The site on this bacterial hotdog fold thioesterase posed a problem in two kinds of chemistry. Its helices presented mostly nonpolar side chains, while the strand beside them offered polar backbone groups that needed hydrogen-bond partners. A binder had to accommodate both. All structures and changes in binding described here were predicted by a computational model, and none was observed experimentally.

Target sequence: MPVDHRTHQPLGLLHGGASVVLAETLGSVAATCCVDISKQYCVGLEINANHIKSARSGFVTGVAKPIHIGGRTQVWEIKIHNEKMELVCISRITMAVMDKK

Starting minibinder, 94 residues: DHVTVPVMFRRLDPDVDMDRIRRRVEAIARRLARRARRRGIDFLFAGAAVGDGFVAVALILNPAGAEDIIREFRRSLDEIERENPGLEIRMSVH

This is the structural model for those sequences.
């Protein structure tokens, strides 16, 4: 098999990038549920993630746990497990709460 | 190259059984993910409880050709909301 920049990326594997997108989106939506969307919105300040196991199926289970819910910042922990209940990703996301004009 | 579909579920009436709603949404997502996989589309789904409601995200990798799957997901959520007057569902596509 030739080894160049076009050889392949494994298809069907949930890559670390996809896990981060899921975690960031879960955390962002969870943060939004904790503000008055007529007056405020949330933006991501920082995210970190550790990718442990892969997930090939379309089903993962997420838990979003609030670590801190303040007037200006929120911090969330997200854990994502595969169907075998193995940890796929653990993430911490910091969200800024912004006022709408 | 992906599409995200965040969904927020809010209980307006405390008598709504949110665990039953969540399980039904998960069953729909599993069925759609199986359909997507047969067509080479990666459909991933994760949900989490938040306060008195819950949130979910569908993530679609390589989304070309996934429009009918997204429409069916929307239609299924609309049906659930219609069947449960004390439940509010908000879905967006990004």
């Amino acid at each position: 098999m030739p080894v160049d920049h076009r050889t392949h990326q494994p298809l069907g594997l949930l890559h670390g990038g996809a896990s981060v997108v899921l975690a960031e989106t879960l955390g962002s939506v969870a943060a939004t549920c904790c503000v008055d969307i007529s007056k405020q919105y949330c933006v991501g300040l920082e995210i970190n993630a550790n990718h442990i196991k892969s997930a090939r199926s379309g089903f993962v289970t997420g838990v979003a746990k609030p670590i801190h819910i303040g007037g200006r910042t929120q911090v969330w922990e997200i854990k994502i497990h595969n169907e075998k209940m193995e940890l796929v990703c653990i993430s911490r996301i910091t969200m800024a709460v912004m006022d709408k004009k | 190259d992906h599409v995200t579909v965040p969904v927020m579920f809010r209980r307006l009436d405390p008598d709504v059984d949110m665990d039953r709603i969540r399980r039904r949404v998960e069953a729909i997502a599993r069925r759609l993910a199986r359909r997507a996989r047969r067509r080479g589309i990666d459909f991933l789904f994760a949900g989490a409880a938040v306060g008195d409601g819950f949130v979910a995200v569908a993530l679609i990798l390589n989304p070309a050709g996934a429009e009918d799957i997204i429409r069916e997901f929307r239609r299924s959520l609309d049906e659930i909301e219609r069947e449960n007057p004390g439940l509010e569902i908000r879905m967006s596509v990004h």

The binder's second strand initially paired with the target's backbone at Gly58, Val60 and Gly62. Its third strand laid Val55, Val57 and Leu59 along the target helix from Ala18 to Val29, and its first helix covered the target's Phe59. Each round changed the baseline, the best binder up to that point.

Round 1 put valine in place of Asp42, on the second strand, and predicted binding was weaker. Neither side chain touched the target consistently. Binder Val55 gained contact with target Ala30, but binder Phe45 lost its backbone hydrogen bond to target Val60, so the cost may have come indirectly through strand pairing.

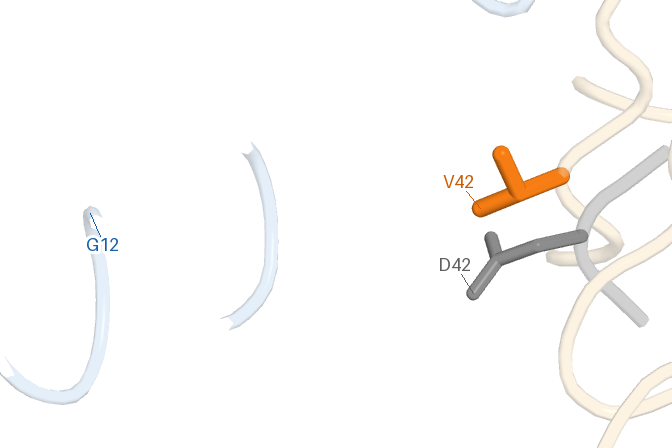
Valine in place of binder Asp42 near target Gly12, with the old side chain gray, the new one orange and the target blue. Throughout, dashed lines are the polar contacts of just the one model drawn; only those that persist from model to model count as bonds in the text.

Round 2 combined isoleucine in place of Met8, on the first strand, with leucine in place of Ala48, on the second. Predicted affinity fell. Ile8 kept methionine's contacts with target Val29 and Cys33, while Leu48 added target Leu26 to Val63 and Ala64. The added contact left the decline unexplained, and neither change could be singled out.

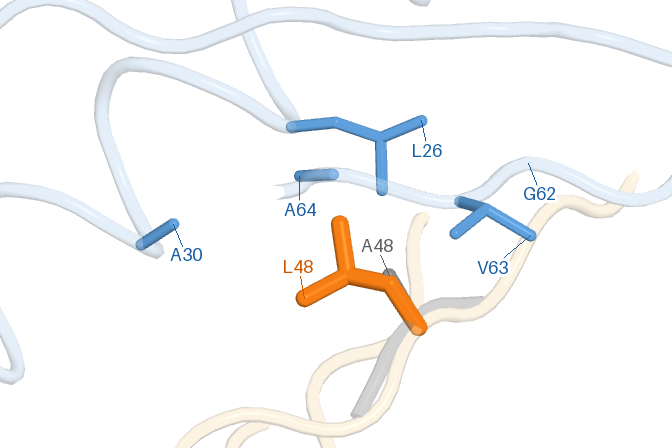
Leucine in place of binder Ala48, with target Leu26, Ala30, Val63 and Ala64.

With proline in place of Gly51 in round 3, predicted binding was stronger. The loop glycine had made no lasting contact, whereas proline rested against target Cys34. Its ring offered nonpolar surface and may also have stiffened the loop. Binder Ala46 and Val55 gained contacts with target Gly62 and Ala30, respectively, although binder Arg30 lost its salt bridge to target Glu83 and binder Ala48 left target Val63. Pro51 entered the baseline.

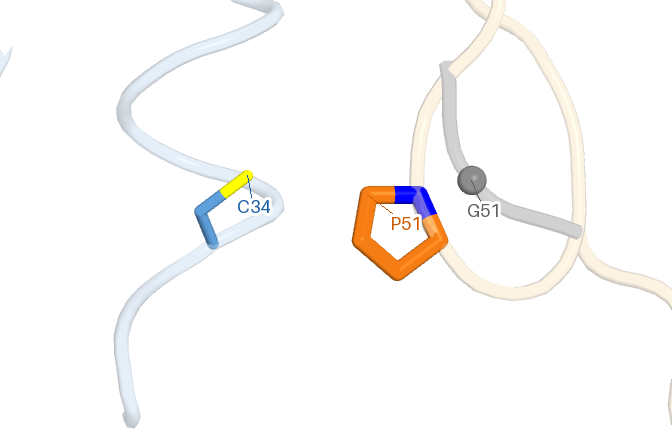
Proline in place of binder Gly51, beside target Cys34.

Round 4 tried isoleucine in place of Val5 and aspartate in place of Ala49, leaving predicted affinity about level. Position 5, on the first strand, stayed clear of the target, and position 49, on the second, only grazed target Ala64 and Trp76 either way. Binder Leu44 lost contact with target Leu14. Neither change was kept.

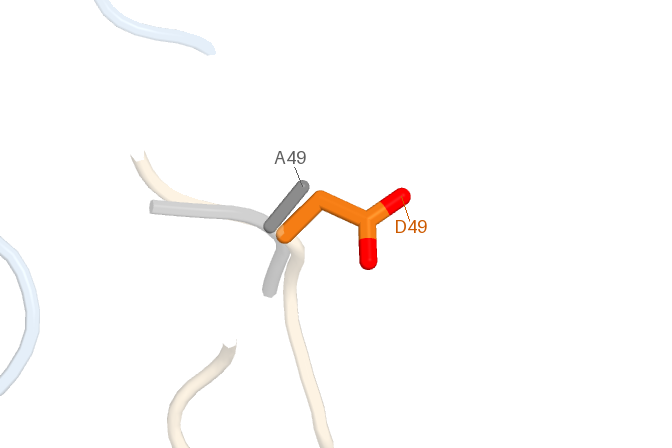
Aspartate in place of binder Ala49, with no target residue near enough to draw.

Glycine in place of Arg30 and asparagine in place of Ala46, in round 5, made predicted binding far weaker. The model could no longer place the binder reliably. Arg30 had lain against target Phe59, and Ala46 against target Leu22 and Gly62. Glycine could have destabilized the binder's helix, and asparagine could have buried a polar amide among nonpolar groups, but the two effects were inseparable.

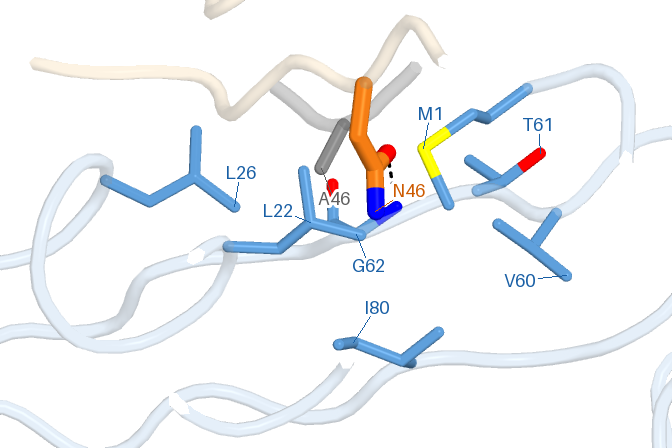
Asparagine in place of binder Ala46, with target Leu22, Leu26 and Gly62.

Round 6 brought tryptophan in place of Phe43 and valine in place of Phe45, both on the second strand, and predicted affinity dropped. Position 43 still only brushed target Gly58 and Phe59. Val45 retained contact with target Phe59, though a small branched side chain presumably covered that ring less well. Either change could have contributed.

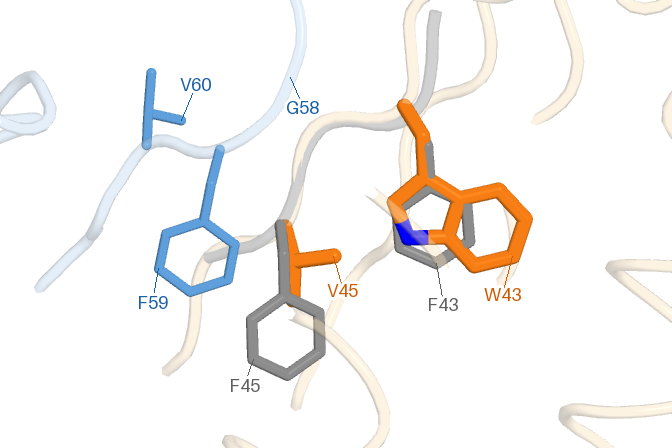
Tryptophan and valine in place of binder Phe43 and Phe45, with target Gly58, Phe59 and Val60.

In round 7, aspartate in place of Ala49 was tested alone, and predicted binding was essentially unchanged. Alanine had skimmed target Ala64 and Trp76, and aspartate skimmed only Ala64. The charge apparently lay too far out to matter, and the baseline stood.

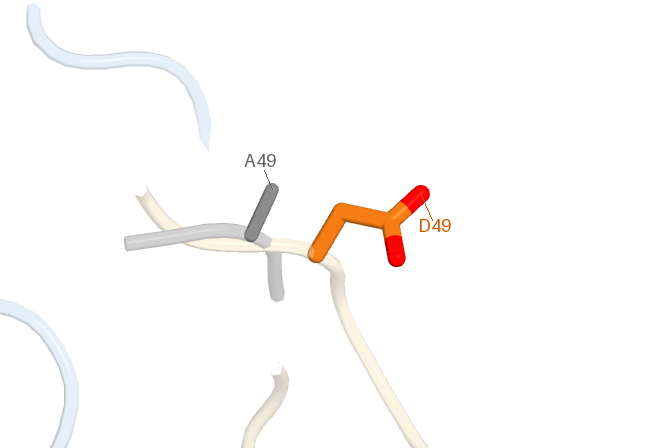
Aspartate in place of binder Ala49, with no target residue within drawing range.

Predicted affinity fell in round 8, with aspartate in place of Thr4 and methionine in place of Ala29. On the first strand, Asp4 traded packing against target Thr25 for a hydrogen bond to it. On the helix, Met29 lost alanine's faint contact with target Phe59. Binder Asp42, Leu44 and Val55 also separated from target Ser57, Leu14 and Ala30, respectively. The new bond apparently did not repay the lost packing.

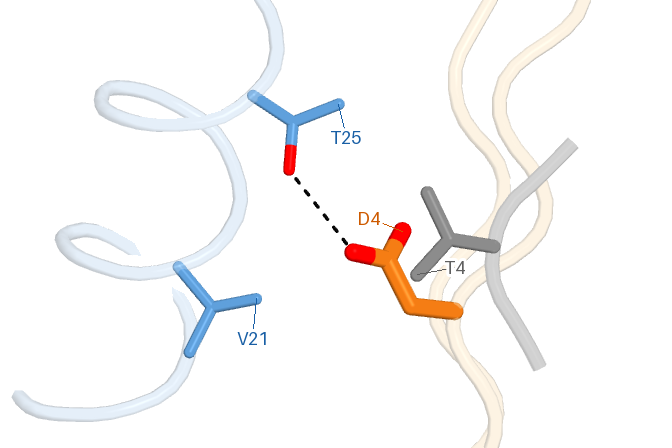
Aspartate in place of binder Thr4, with target Val21 and Thr25.

Round 9 paired histidine in place of Gly47 with aspartate in place of Ala49, and predicted binding was far stronger. Gly47 had formed a backbone hydrogen bond with target Gly62. His47 kept it, bonded to the backbone of target Ala64 as well, and packed against target Val63. Binder His2 also reached target Val21, and binder Ala46 reached target Leu26.

Asp49 remained peripheral and had been neutral alone, so histidine was the likely cause. Glycine is flexible and favors strands poorly, and replacing it plausibly steadied the pairing while adding surface. Both changes joined the baseline.

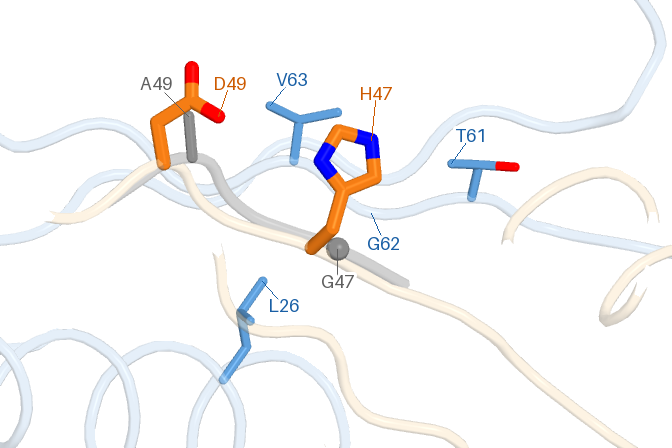
Histidine and aspartate in place of binder Gly47 and Ala49, with target Leu26, Gly62 and Val63.

Leucine in place of Phe45 lowered predicted affinity in round 10. Contact with target Phe59 survived, as did the backbone bonds to target Val60 and Gly62, but binder Ala46 lost target Leu26. Together with the earlier valine, this suggested that a broad aromatic ring suited the spot better than an aliphatic group.

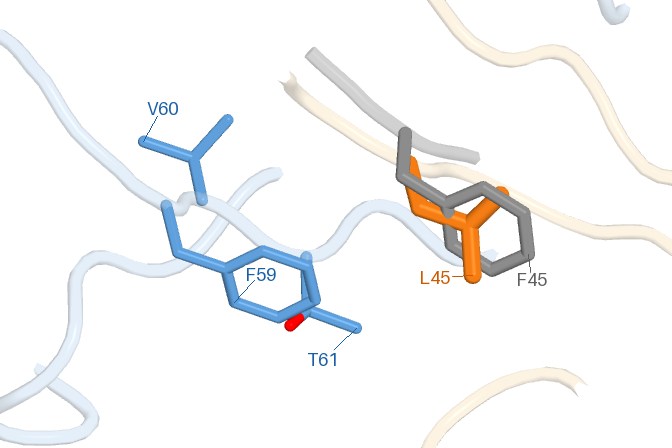
Leucine in place of binder Phe45, with target Phe59, Val60 and Thr61.

Round 11 placed glutamate in place of Ala46, and predicted binding was much weaker. Glutamate met the same target residues, Leu22, Leu26 and Gly62, while binder Val57 lost target Leu22. Burying a larger, charged group between leucines was probably costly, a reading consistent with the asparagine round.

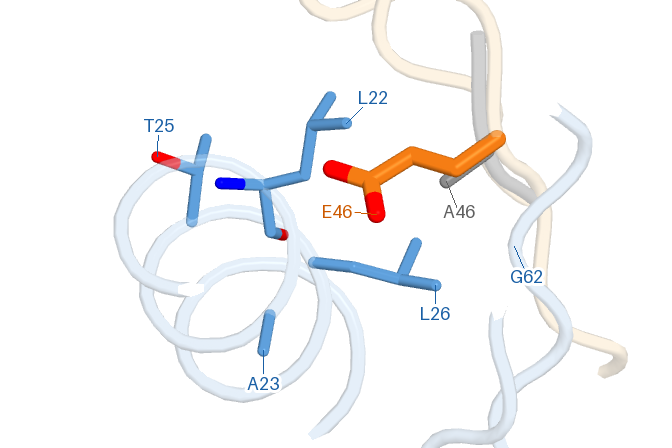
Glutamate in place of binder Ala46, among target Leu22, Leu26 and Gly62.

Threonine in place of Leu44 and valine in place of Ala48 sent predicted affinity sharply down in round 12. Leu44 had packed against target Leu14, Leu22 and Val60. Thr44 kept only Leu14 and hydrogen-bonded to the backbone of target Gly58, while Val48 added target Gly62 and Val63 to Leu26 and Ala64.

The binder shifted, regaining the salt bridge to target Glu83 and pairing with target Gly58, but losing Phe45's bond to target Gly62 and some packing on target Phe59 and Leu26. Lost nonpolar bulk at 44 or crowding at 48 could have been responsible.

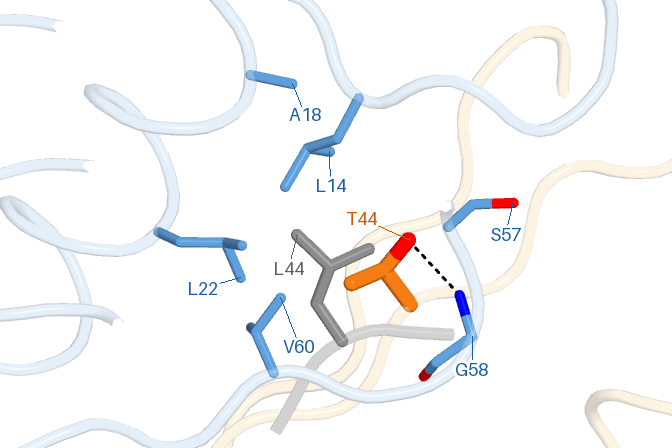
Threonine in place of binder Leu44, with target Leu14, Leu22, Gly58 and Val60.

Round 13 used aspartate in place of Asn62, with little effect on predicted binding. The loop asparagine had scarcely reached target Val3, and aspartate made no persistent contact, so little seemed at stake. Asn62 stayed.

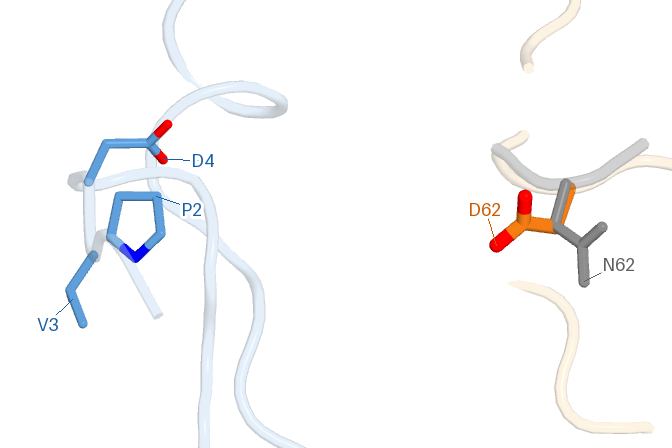
Aspartate in place of binder Asn62, near target Pro2, Val3 and Asp4.

Predicted affinity held steady in round 14, with phenylalanine in place of Asp49. Even this large ring only grazed target Ala64 and Trp76, as aspartate had. Binder Leu44 picked up target Ala18, but the change was not adopted.

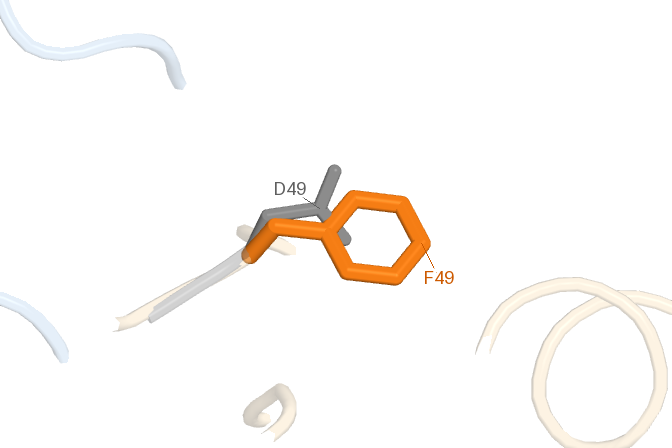
Phenylalanine in place of binder Asp49, with no target residue close enough to show.

Round 15 introduced asparagine in place of Val57 and phenylalanine in place of Leu59, both on the third strand, and predicted binding was far weaker. Asn57 kept target Thr25 but lost Leu22 and Leu26, and Phe59 kept target Val21 but exchanged Leu22 for Ala18. Binder His2 left target Val21, while binder Val50 gained target Cys34. Uncovering the helix's leucines probably mattered, though each change's share was unknown.

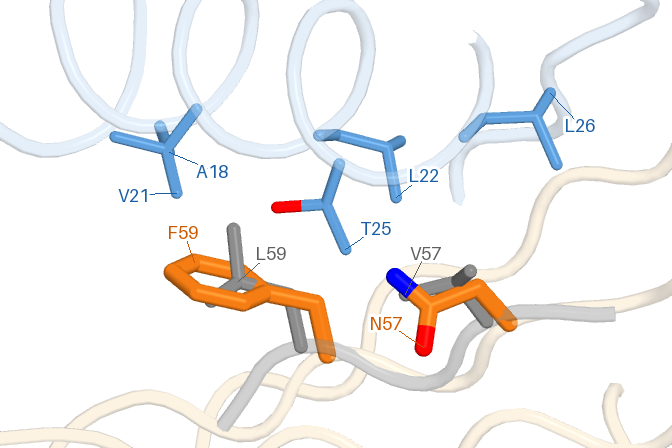
Asparagine and phenylalanine in place of binder Val57 and Leu59, with target Val21, Leu22, Thr25 and Leu26.

With glutamate in place of Asp49 in round 16, predicted affinity declined. Its own marginal contacts were unchanged and did not explain why. Elsewhere, binder Phe45 lost its backbone bonds to target Val60 and Gly62, binder Ala46 left target Leu26, and binder Arg37 approached the like-charged target Arg56. These apparently outweighed new packing by binder Met8 and Ala33 on target Val29 and Gly58.

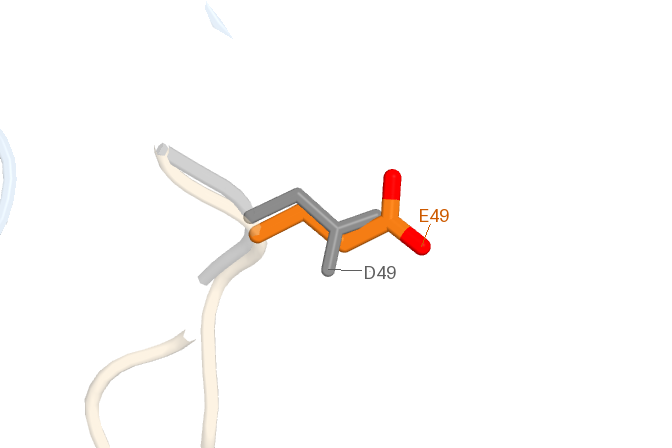
Glutamate in place of binder Asp49, with no target residue near enough to appear.

Round 17 tested tryptophan in place of Phe43 alone, and predicted binding was weaker. The larger ring brushed target Gly58 and Val60 as well as Phe59 without settling against them, and binder His2 lost target Val21. Tryptophan might therefore have contributed to the decline in round 6.

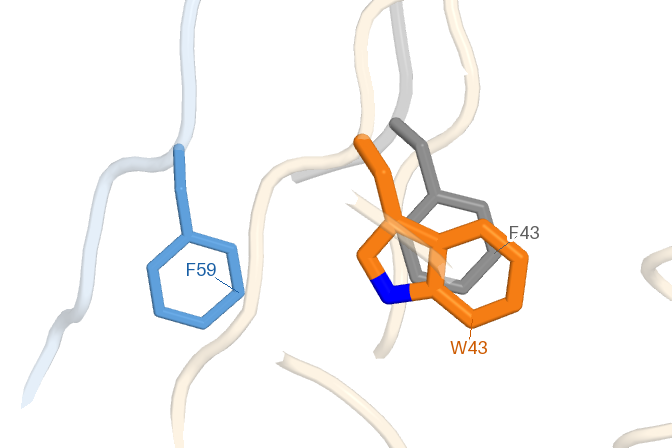
Tryptophan in place of binder Phe43, beside target Phe59.

Histidine in place of Asp42 left predicted affinity much the same in round 18. Neither residue held a target contact, which suggested that the earlier valine penalty had not come simply from removing a charge. Asp42 was retained.

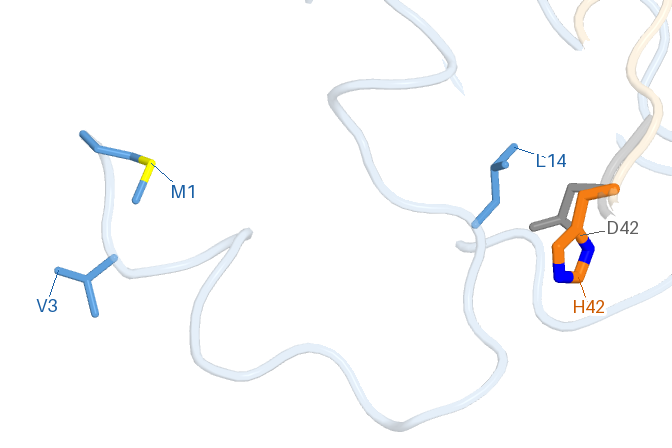
Histidine in place of binder Asp42, with target Met1, Val3 and Leu14.

The best design overall was the baseline from round 9, carrying His47, Asp49 and Pro51. Its interface was modelled with confidence, and its predicted binding was far stronger than at the start.

Final sequence: DHVTVPVMFRRLDPDVDMDRIRRRVEAIARRLARRARRRGIDFLFAHADVPDGFVAVALILNPAGAEDIIREFRRSLDEIERENPGLEIRMSVH

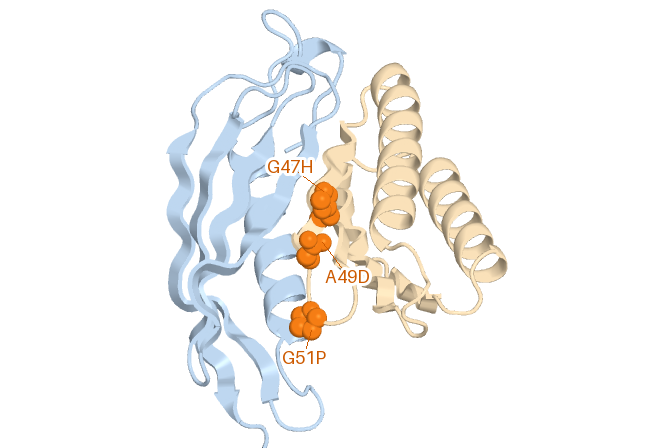
The final complex, with the target pale blue, the binder pale orange and the side chains that differ from the start as orange spheres.

The predictions favored a binder strand paired with target Val60, Gly62 and Ala64, with histidine rather than glycine at binder position 47 to lie against target Val63. They favored aromatic Phe45 against target Phe59, small nonpolar Ala46 between target Leu22 and Leu26, and Pro51 against target Cys34. On evidence from paired changes only, they also favored keeping Ala48 small and retaining aliphatic Leu44, Val57 and Leu59 around target Leu22.

Binder positions 42, 49 and 62 offered little direct contact, although valine at 42 and glutamate at 49 still lowered predicted affinity. The features to avoid were polar or charged groups facing the target's leucines, tryptophan at binder position 43, and changes that loosened backbone pairing with target Val60 and Gly62.